The target was the protein component of ribonuclease P from Alphaproteobacteria, part of the enzyme that trims precursor tRNAs.

Target sequence: MIQRLKTRRQFLRVAAENRKWAAPGIVLQAAPQPSDDRTGDNGPRYGLTVSKRVGNAVTRNRARRRLRAVAEEILPTIASTEYDYVLIGRKGTPSRDFSALRKDLKTGLEKLGALRELNNDNDAPDRAH

The starting binder was a 124-residue nanobody: QVQLVESGGSLVQPGGSLRLSCAASGRTFNVNTMGWFRQAPGKEREFVAAISLFLGETNYADSAKGRFTLSRDNTKNTVYLQMNSLKPDDTAVYYCAASVLPWFTEDEEWYLYWGQGTQVTVSS

Predicted structure:
């Protein structure tokens, strides 16, 4: 169960952090959750934005559904719970292969340093050569 | 803490051309979108064009498509609006605006910084 960002103030706050990554199907933004704005706990929150440049209303709704699906699948699993996220649709979002959209989001989380840490410190010790 | 200064507004004849510029100064590292709005006497301010400085993508209002071109210089702190085939209906104060959003928006409520405007008058 993932909470949604809903207000312009929340979207502007996330954008102002200037932490963002552009993938072919998704632009991902992230910002630390403000301590006084947390209403749930332990979960990442996310917002969606799909501009009119993406297409007509039918096309934009398809983009929103695809972004929501990938966010709901990926964010609870691997995204840091310390952040709020915004997924921004691109012109390719409605038609891009869905597995590519998954990779777009996972790559964005990695590039922004927003992957969830494992509960122990075994991330790379056996690869440090 | 971002200042926007428009220039280039003038009186031109119908069919003429005009180039507006907007220079951003101050702490501009969070400025990811810049755009132009306009307000004619007795009307509400309306969107004209915007460019995402992050993505390099532009969008135009229907009234501007085909006649106006929005561009930026390589330093990314100045944008230009080339206006061709001007009509009397283009008479307005033109405002530069800037946003932290990395994607364009036509909704003025998302723009945090505004210039004071430059007058464009198209008169026969």
């Amino acid at each position: 169960m993932i909470q949604r960002l809903k207000t312009r103030r929340q979207f502007l706050r996330v954008a102002a952090e200037n932490r963002k990554w552009a993938a072919p199907g998704i632009v991902l933004q992230a910002a630390p959750q403000p301590s006084d704005d947390r209403t749930g706990d332990n979960g990442p929150r996310y917002g969606l934005t799909v501009s009119k440049r993406v297409g007509n209303a039918v096309t934009r709704n398809r983009a929103r559904r695809r972004l929501r699906a990938v966010a709901e699948e990926i964010l609870p699993t691997i995204a840091s719970t310390e952040y709020d996220y915004v997924l921004i649709g691109r012109k390719g979002t409605p038609s891009r292969d869905f597995s590519a959209l998954r990779k777009d989001l996972k790559t964005g989380l990695e590039k922004l340093g927003a992957l969830r840490e494992l509960n122990n410190d075994n991330d790379a010790p056996d690869r440090a050569h | 803490q971002v200042q926007l200064v428009e220039s280039g507004g003038s009186l031109v004849q119908p069919g003429g051309s005009l180039r507006l510029s907007c220079a951003a100064s101050g702490r501009t590292f969070n400025v990811n979108t810049m755009g132009w709005f306009r307000q004619a006497p007795g009307k509400e301010r309306e969107f004209v064009a915007a460019i995402s400085l992050f993505l390099g993508e532009t969008n135009y209002a229907d009234s501007a498509k085909g006649r106006f071109t929005l561009s930026r210089d390589n330093t990314k702190n100045t944008v230009y609006l080339q206006m061709n085939s001007l009509k009397p209906d283009d008479t307005a104060v033109y405002y530069c605006a800037a946003s932290v959003l990395p994607w364009f928006t036509e909704d003025e409520e998302w723009y945090l910084y505004w210039g004071q405007g430059t007058q464009v008058t198209v008169s026969s």

The site on the target spanned helical residues (R8, F11, L12, A15, A16), strand residues (K20, W21, A22, V27, Q29, I88) and loop residues (N18, S51, K52, R53, G89, R90), mixing nonpolar surface with positive charge. Numbering is sequential along each chain, not by an antibody scheme.

Every structure and binding outcome here was predicted, not measured. Each step applied one or more replacements to the current lead, the best design up to that point.

## Step 1: F54D

With F54D, the nanobody was predicted to grip the target far less well. In the starting design, F54 of CDR2 rested against target K20 and A22; with aspartate there, the binder could not be placed reliably. A negative charge might seem suited to a nearby lysine, but the ring probably supplied nonpolar contact that a short carboxylate could not. The starting design remained the current lead.

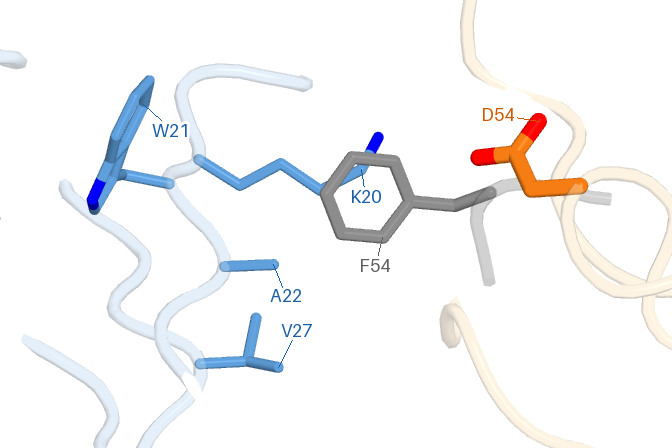
F54D is shown with target K20, W21, A22 and V27, with the old side chain gray, the new one orange and target residues blue. Dashes in these pictures mark polar contacts in a single prediction; the text goes by what most predictions agree on, which may be fewer bonds.

## Step 2: N30V+F54D

N30V+F54D versus the current lead gave a large predicted advantage to the lead. Binder N30, in CDR1, had hydrogen-bonded to the backbone of target A16, which a valine side chain cannot do, and the ring against K20 and A22 was again missing. No convincing binding arrangement emerged. Since F54D alone had been so damaging, the effect of N30V could not be judged.

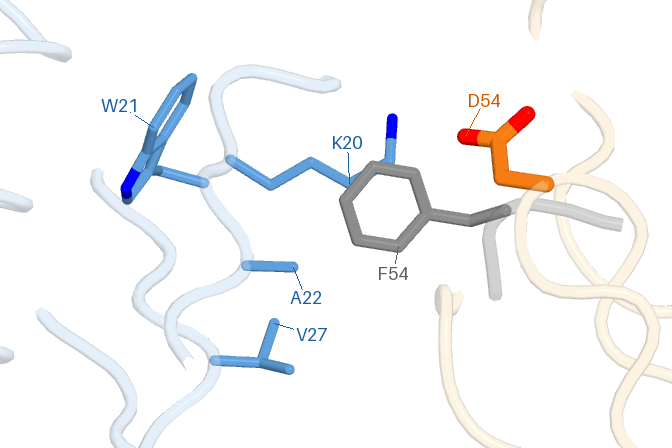
F54D is shown with target K20, W21, A22 and V27, with the variant laid onto the earlier design's pose.

## Step 3: P102I

The P102I mutant looked like a wash in the prediction. Binder P102, in CDR3, sat against target K20, Q29 and I88. Isoleucine kept those neighbors and also reached V27. Elsewhere, binder V100 gained contact with target L12, while binder N32 lost its hydrogen bond to target K20. The gains and the loss may have canceled, and proline was kept.

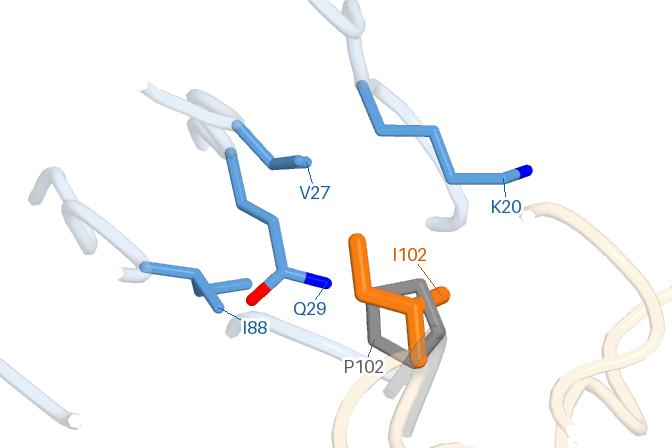
P102I is shown with target K20, V27, Q29 and I88.

## Step 4: W103E

Predicted affinity for W103E was improved. In CDR3, W103 had hydrogen-bonded to target S51 and lain against R53 and I88. Glutamate also bonded to S51 and touched R53, and it added a salt bridge to that arginine. Pairing with the positive loop apparently mattered more than aromatic bulk. This variant became the current lead.

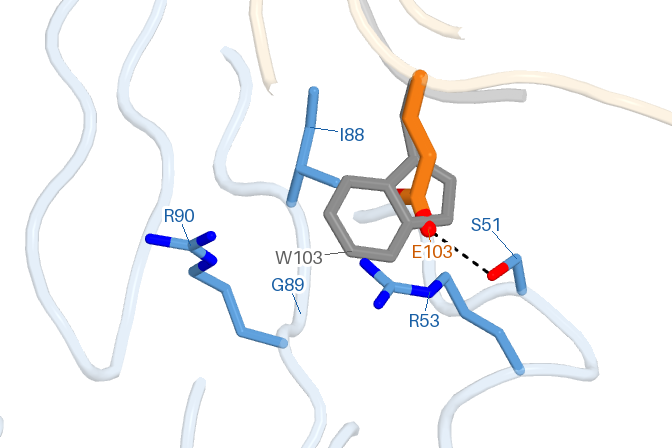
W103E is shown with target S51, R53, I88, G89 and R90.

## Step 5: F29S+E103W

As a result of F29S+E103W, predicted affinity was lost. In CDR1, position 29 kept its backbone hydrogen bond to target N18, and binder N30 gained a bond to the same residue. The restored tryptophan settled against target T49 and I88, giving up glutamate's links to S51 and R53. Given step 4, that reversal was the likelier cause. Neither replacement was kept.

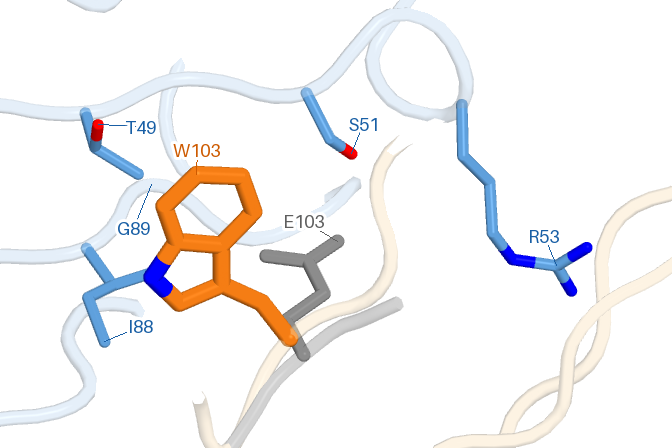
E103W is shown with target T49, S51, R53, I88 and G89.

## Step 6: E103G

The computed verdict was that E103G weakened binding. Binder E103 had held target S51 by a hydrogen bond and R53 by a salt bridge, whereas glycine made no lasting contact. This suggested that the gain in step 4 came from glutamate's own interactions, beyond simply clearing away a bulky ring. E103 stayed.

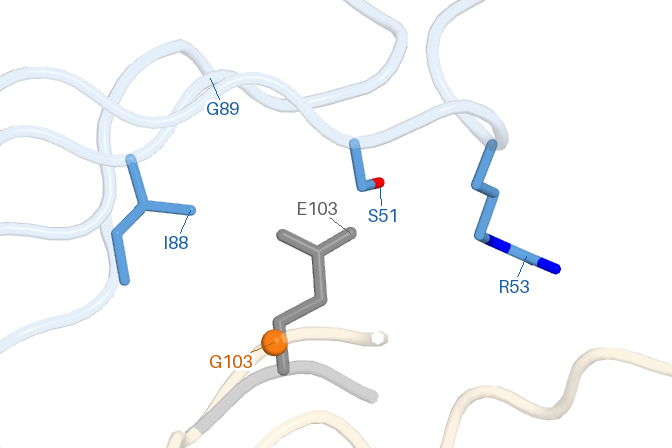
E103G is shown with target S51, R53, I88 and G89.

## Step 7: F29S

With F29S alone, the nanobody was predicted to hold the target about as well as before. Binder position 29 bonded to target N18 through its backbone, which serine could do as readily as phenylalanine. The extra bond from binder N30 to N18 reappeared without evident benefit. The current lead stood, and the result pointed to E103W as the source of the loss in step 5.

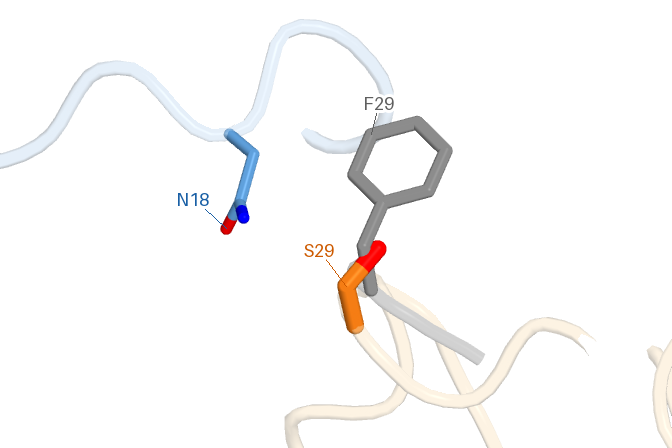
F29S is shown with target N18.

## Step 8: P102Q+F104K

Between P102Q+F104K and the current lead, predicted binding heavily favored the lead. In CDR3, P102 had nestled against target K20, Q29 and I88, and F104 against R53. The variant had no dependable placement on the target. Lysine may have been repelled by R53, and glutamine may have suited the partly nonpolar patch poorly, but neither was tested alone. Both were discarded.

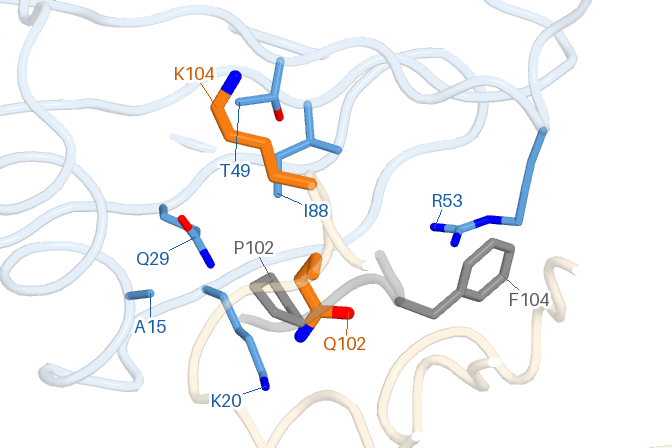
P102Q+F104K is shown with target A15, K20, Q29, T49, R53 and I88.

## Step 9: V100P+F104P

Frankly, the modelled V100P+F104P mutant looked no better and no worse. At CDR3 position 100, contact shifted from target A15 and A16 to L12 and A15, while P104 still touched target R53. Among other adjustments, binder F54 reached target W21 and binder E103 bonded to the backbone of target S51. Compact nonpolar side chains seemed adequate here, at least together, but the current lead was retained.

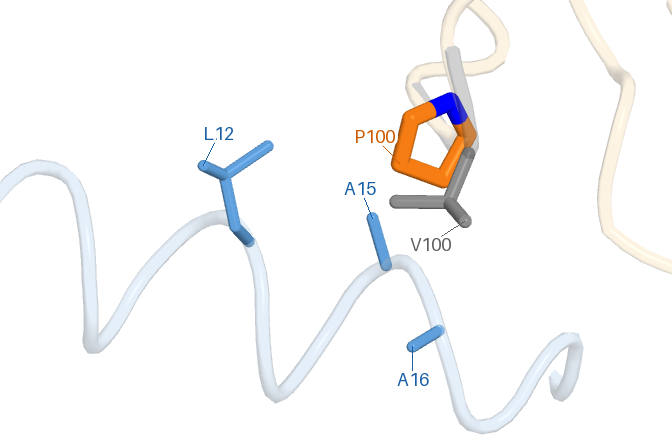
V100P is shown with target L12, A15 and A16.

## Step 10: E57Q

Predicted affinity for E57Q was essentially unaltered. Binder E57, in CDR2, had formed salt bridges with target R53 and R90. Glutamine lost these but still lay against R53 and hydrogen-bonded to it, while binder E103 lost its packing against that arginine. A neutral polar partner apparently sufficed, a reminder that a modelled salt bridge need not be essential. E57 was kept.

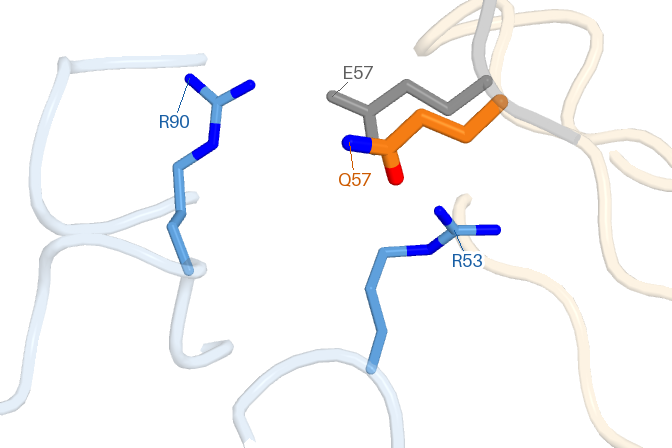
E57Q is shown with target R53 and R90.

## Step 11: E103W+F104Y

E103W+F104Y resulted in a loss of computed affinity. Binder Y104 preserved phenylalanine's contact with target R53 and added a hydrogen bond to its backbone. W103, however, again traded target S51 and R53 for T49 and I88. The new bond seemingly could not make up for the missing glutamate, and the pair was dropped.

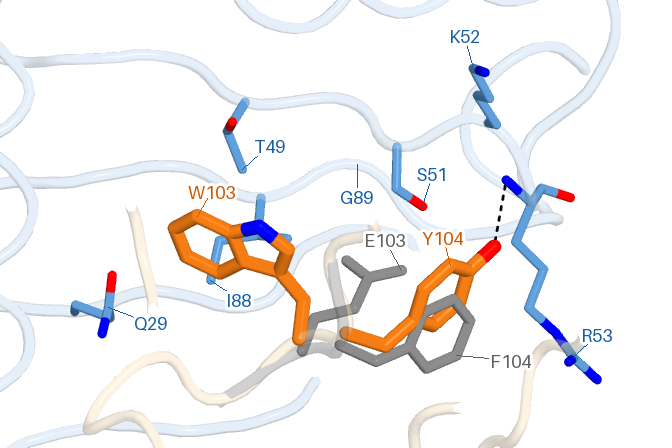
E103W+F104Y is shown with target Q29, T49, S51, K52, R53, I88 and G89.

## Step 12: E109W

The prediction was that E109W greatly weakened binding. In CDR3, E109 had lain along target R8 and formed a salt bridge with it. Tryptophan still touched this helical arginine and made a backbone hydrogen bond, but offered no opposite charge. Unlike at position 57, the charge probably mattered, although tryptophan's bulk could also have hurt. E109 stayed.

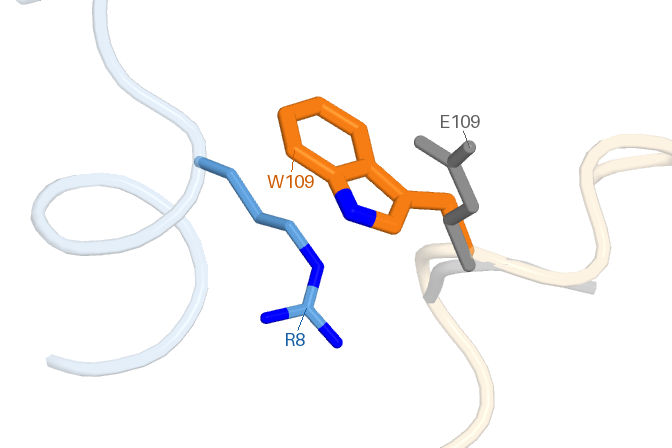
E109W is shown with target R8.

## Step 13: G56D+S99T

With G56D+S99T, the nanobody was predicted to grip the target better. Neither G56 in CDR2 nor S99 in CDR3 had made steady contact. Afterward, D56 still made none, T99 only grazed target L12, and binder F54 gained contact with target W21. These contacts did little to explain the gain. Added negative charge near a basic target or subtle loop reshaping may have helped, but neither replacement could be credited alone. Both were carried into the new lead.

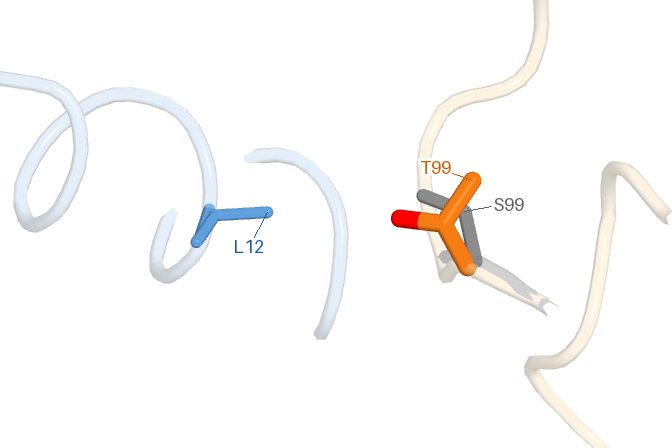
S99T is shown with target L12.

## Step 14: F54Q+L101I

Set against the current lead, F54Q+L101I was at a large predicted disadvantage. Binder F54 had covered target K20, W21 and A22, and L101 in CDR3 had touched target L12. No trustworthy complex was obtained. Losing the ring to a polar side chain echoed step 1, though the altered branching at position 101 might have contributed. Neither replacement was adopted.

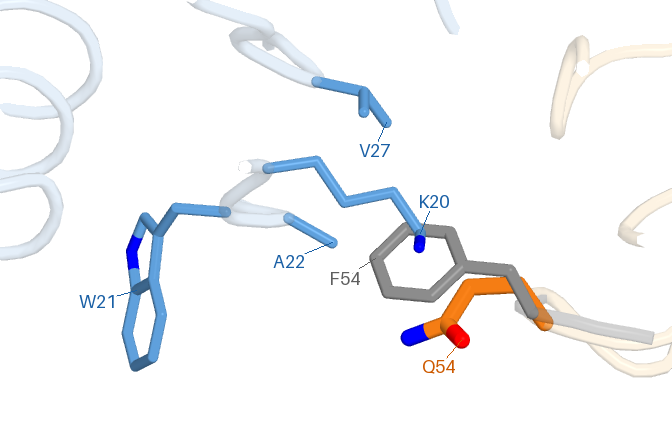
F54Q is shown with target K20, W21, A22 and V27.

## Step 15: E103W

In the model, the E103W mutant looked like a move backward. Binder E103 had bonded to target S51, paired with R53 and touched I88; tryptophan lay only against T49 and I88. With no accompanying replacement, this showed that the preference for glutamate persisted alongside D56 and T99. The current lead was unchanged.

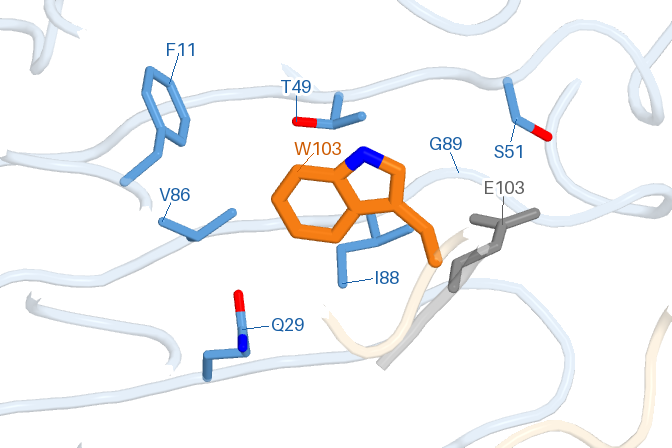
E103W is shown with target F11, Q29, T49, S51, V86, I88 and G89.

## The resulting design

The best design overall carried G56D+S99T+W103E. It was predicted to bind far better than the start, with a confidently modelled interface.

Final sequence: QVQLVESGGSLVQPGGSLRLSCAASGRTFNVNTMGWFRQAPGKEREFVAAISLFLDETNYADSAKGRFTLSRDNTKNTVYLQMNSLKPDDTAVYYCAATVLPEFTEDEEWYLYWGQGTQVTVSS

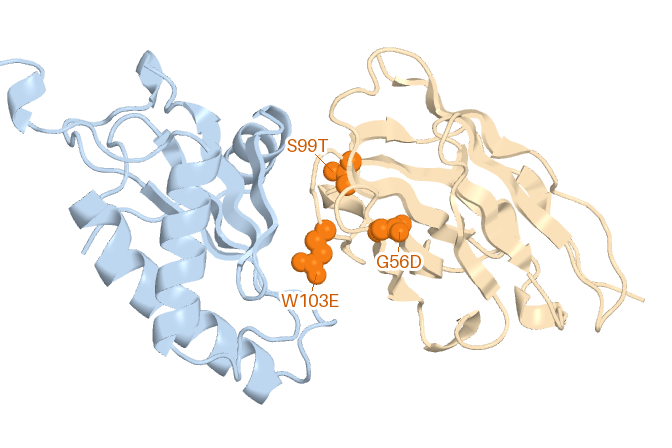
The whole final complex is shown with the target pale blue, the binder pale orange and the side chains of G56D+S99T+W103E as orange spheres.

Against this target, the predictions favored well-placed acidic side chains in CDR3: E103 facing target S51 and R53, and E109 facing target R8. Binder E106 also paired with target K52, though it was never varied. D56 and T99 were favored as a pair, for uncertain reasons.

The predictions also favored nonpolar contact, most clearly from the ring of binder F54 over target K20, W21 and A22. Binder position 102 accepted proline or isoleucine against the strands. Binder V100, L101, W110 and L112 covered the target helix, the last two untested. Positions 29 and 57 were more forgiving, as were 100 and 104 when both became proline.

The changes to avoid, on these predictions, were a polar or acidic side chain at 54, tryptophan or glycine at 103, tryptophan at 109, and glutamine at 102 combined with lysine at 104.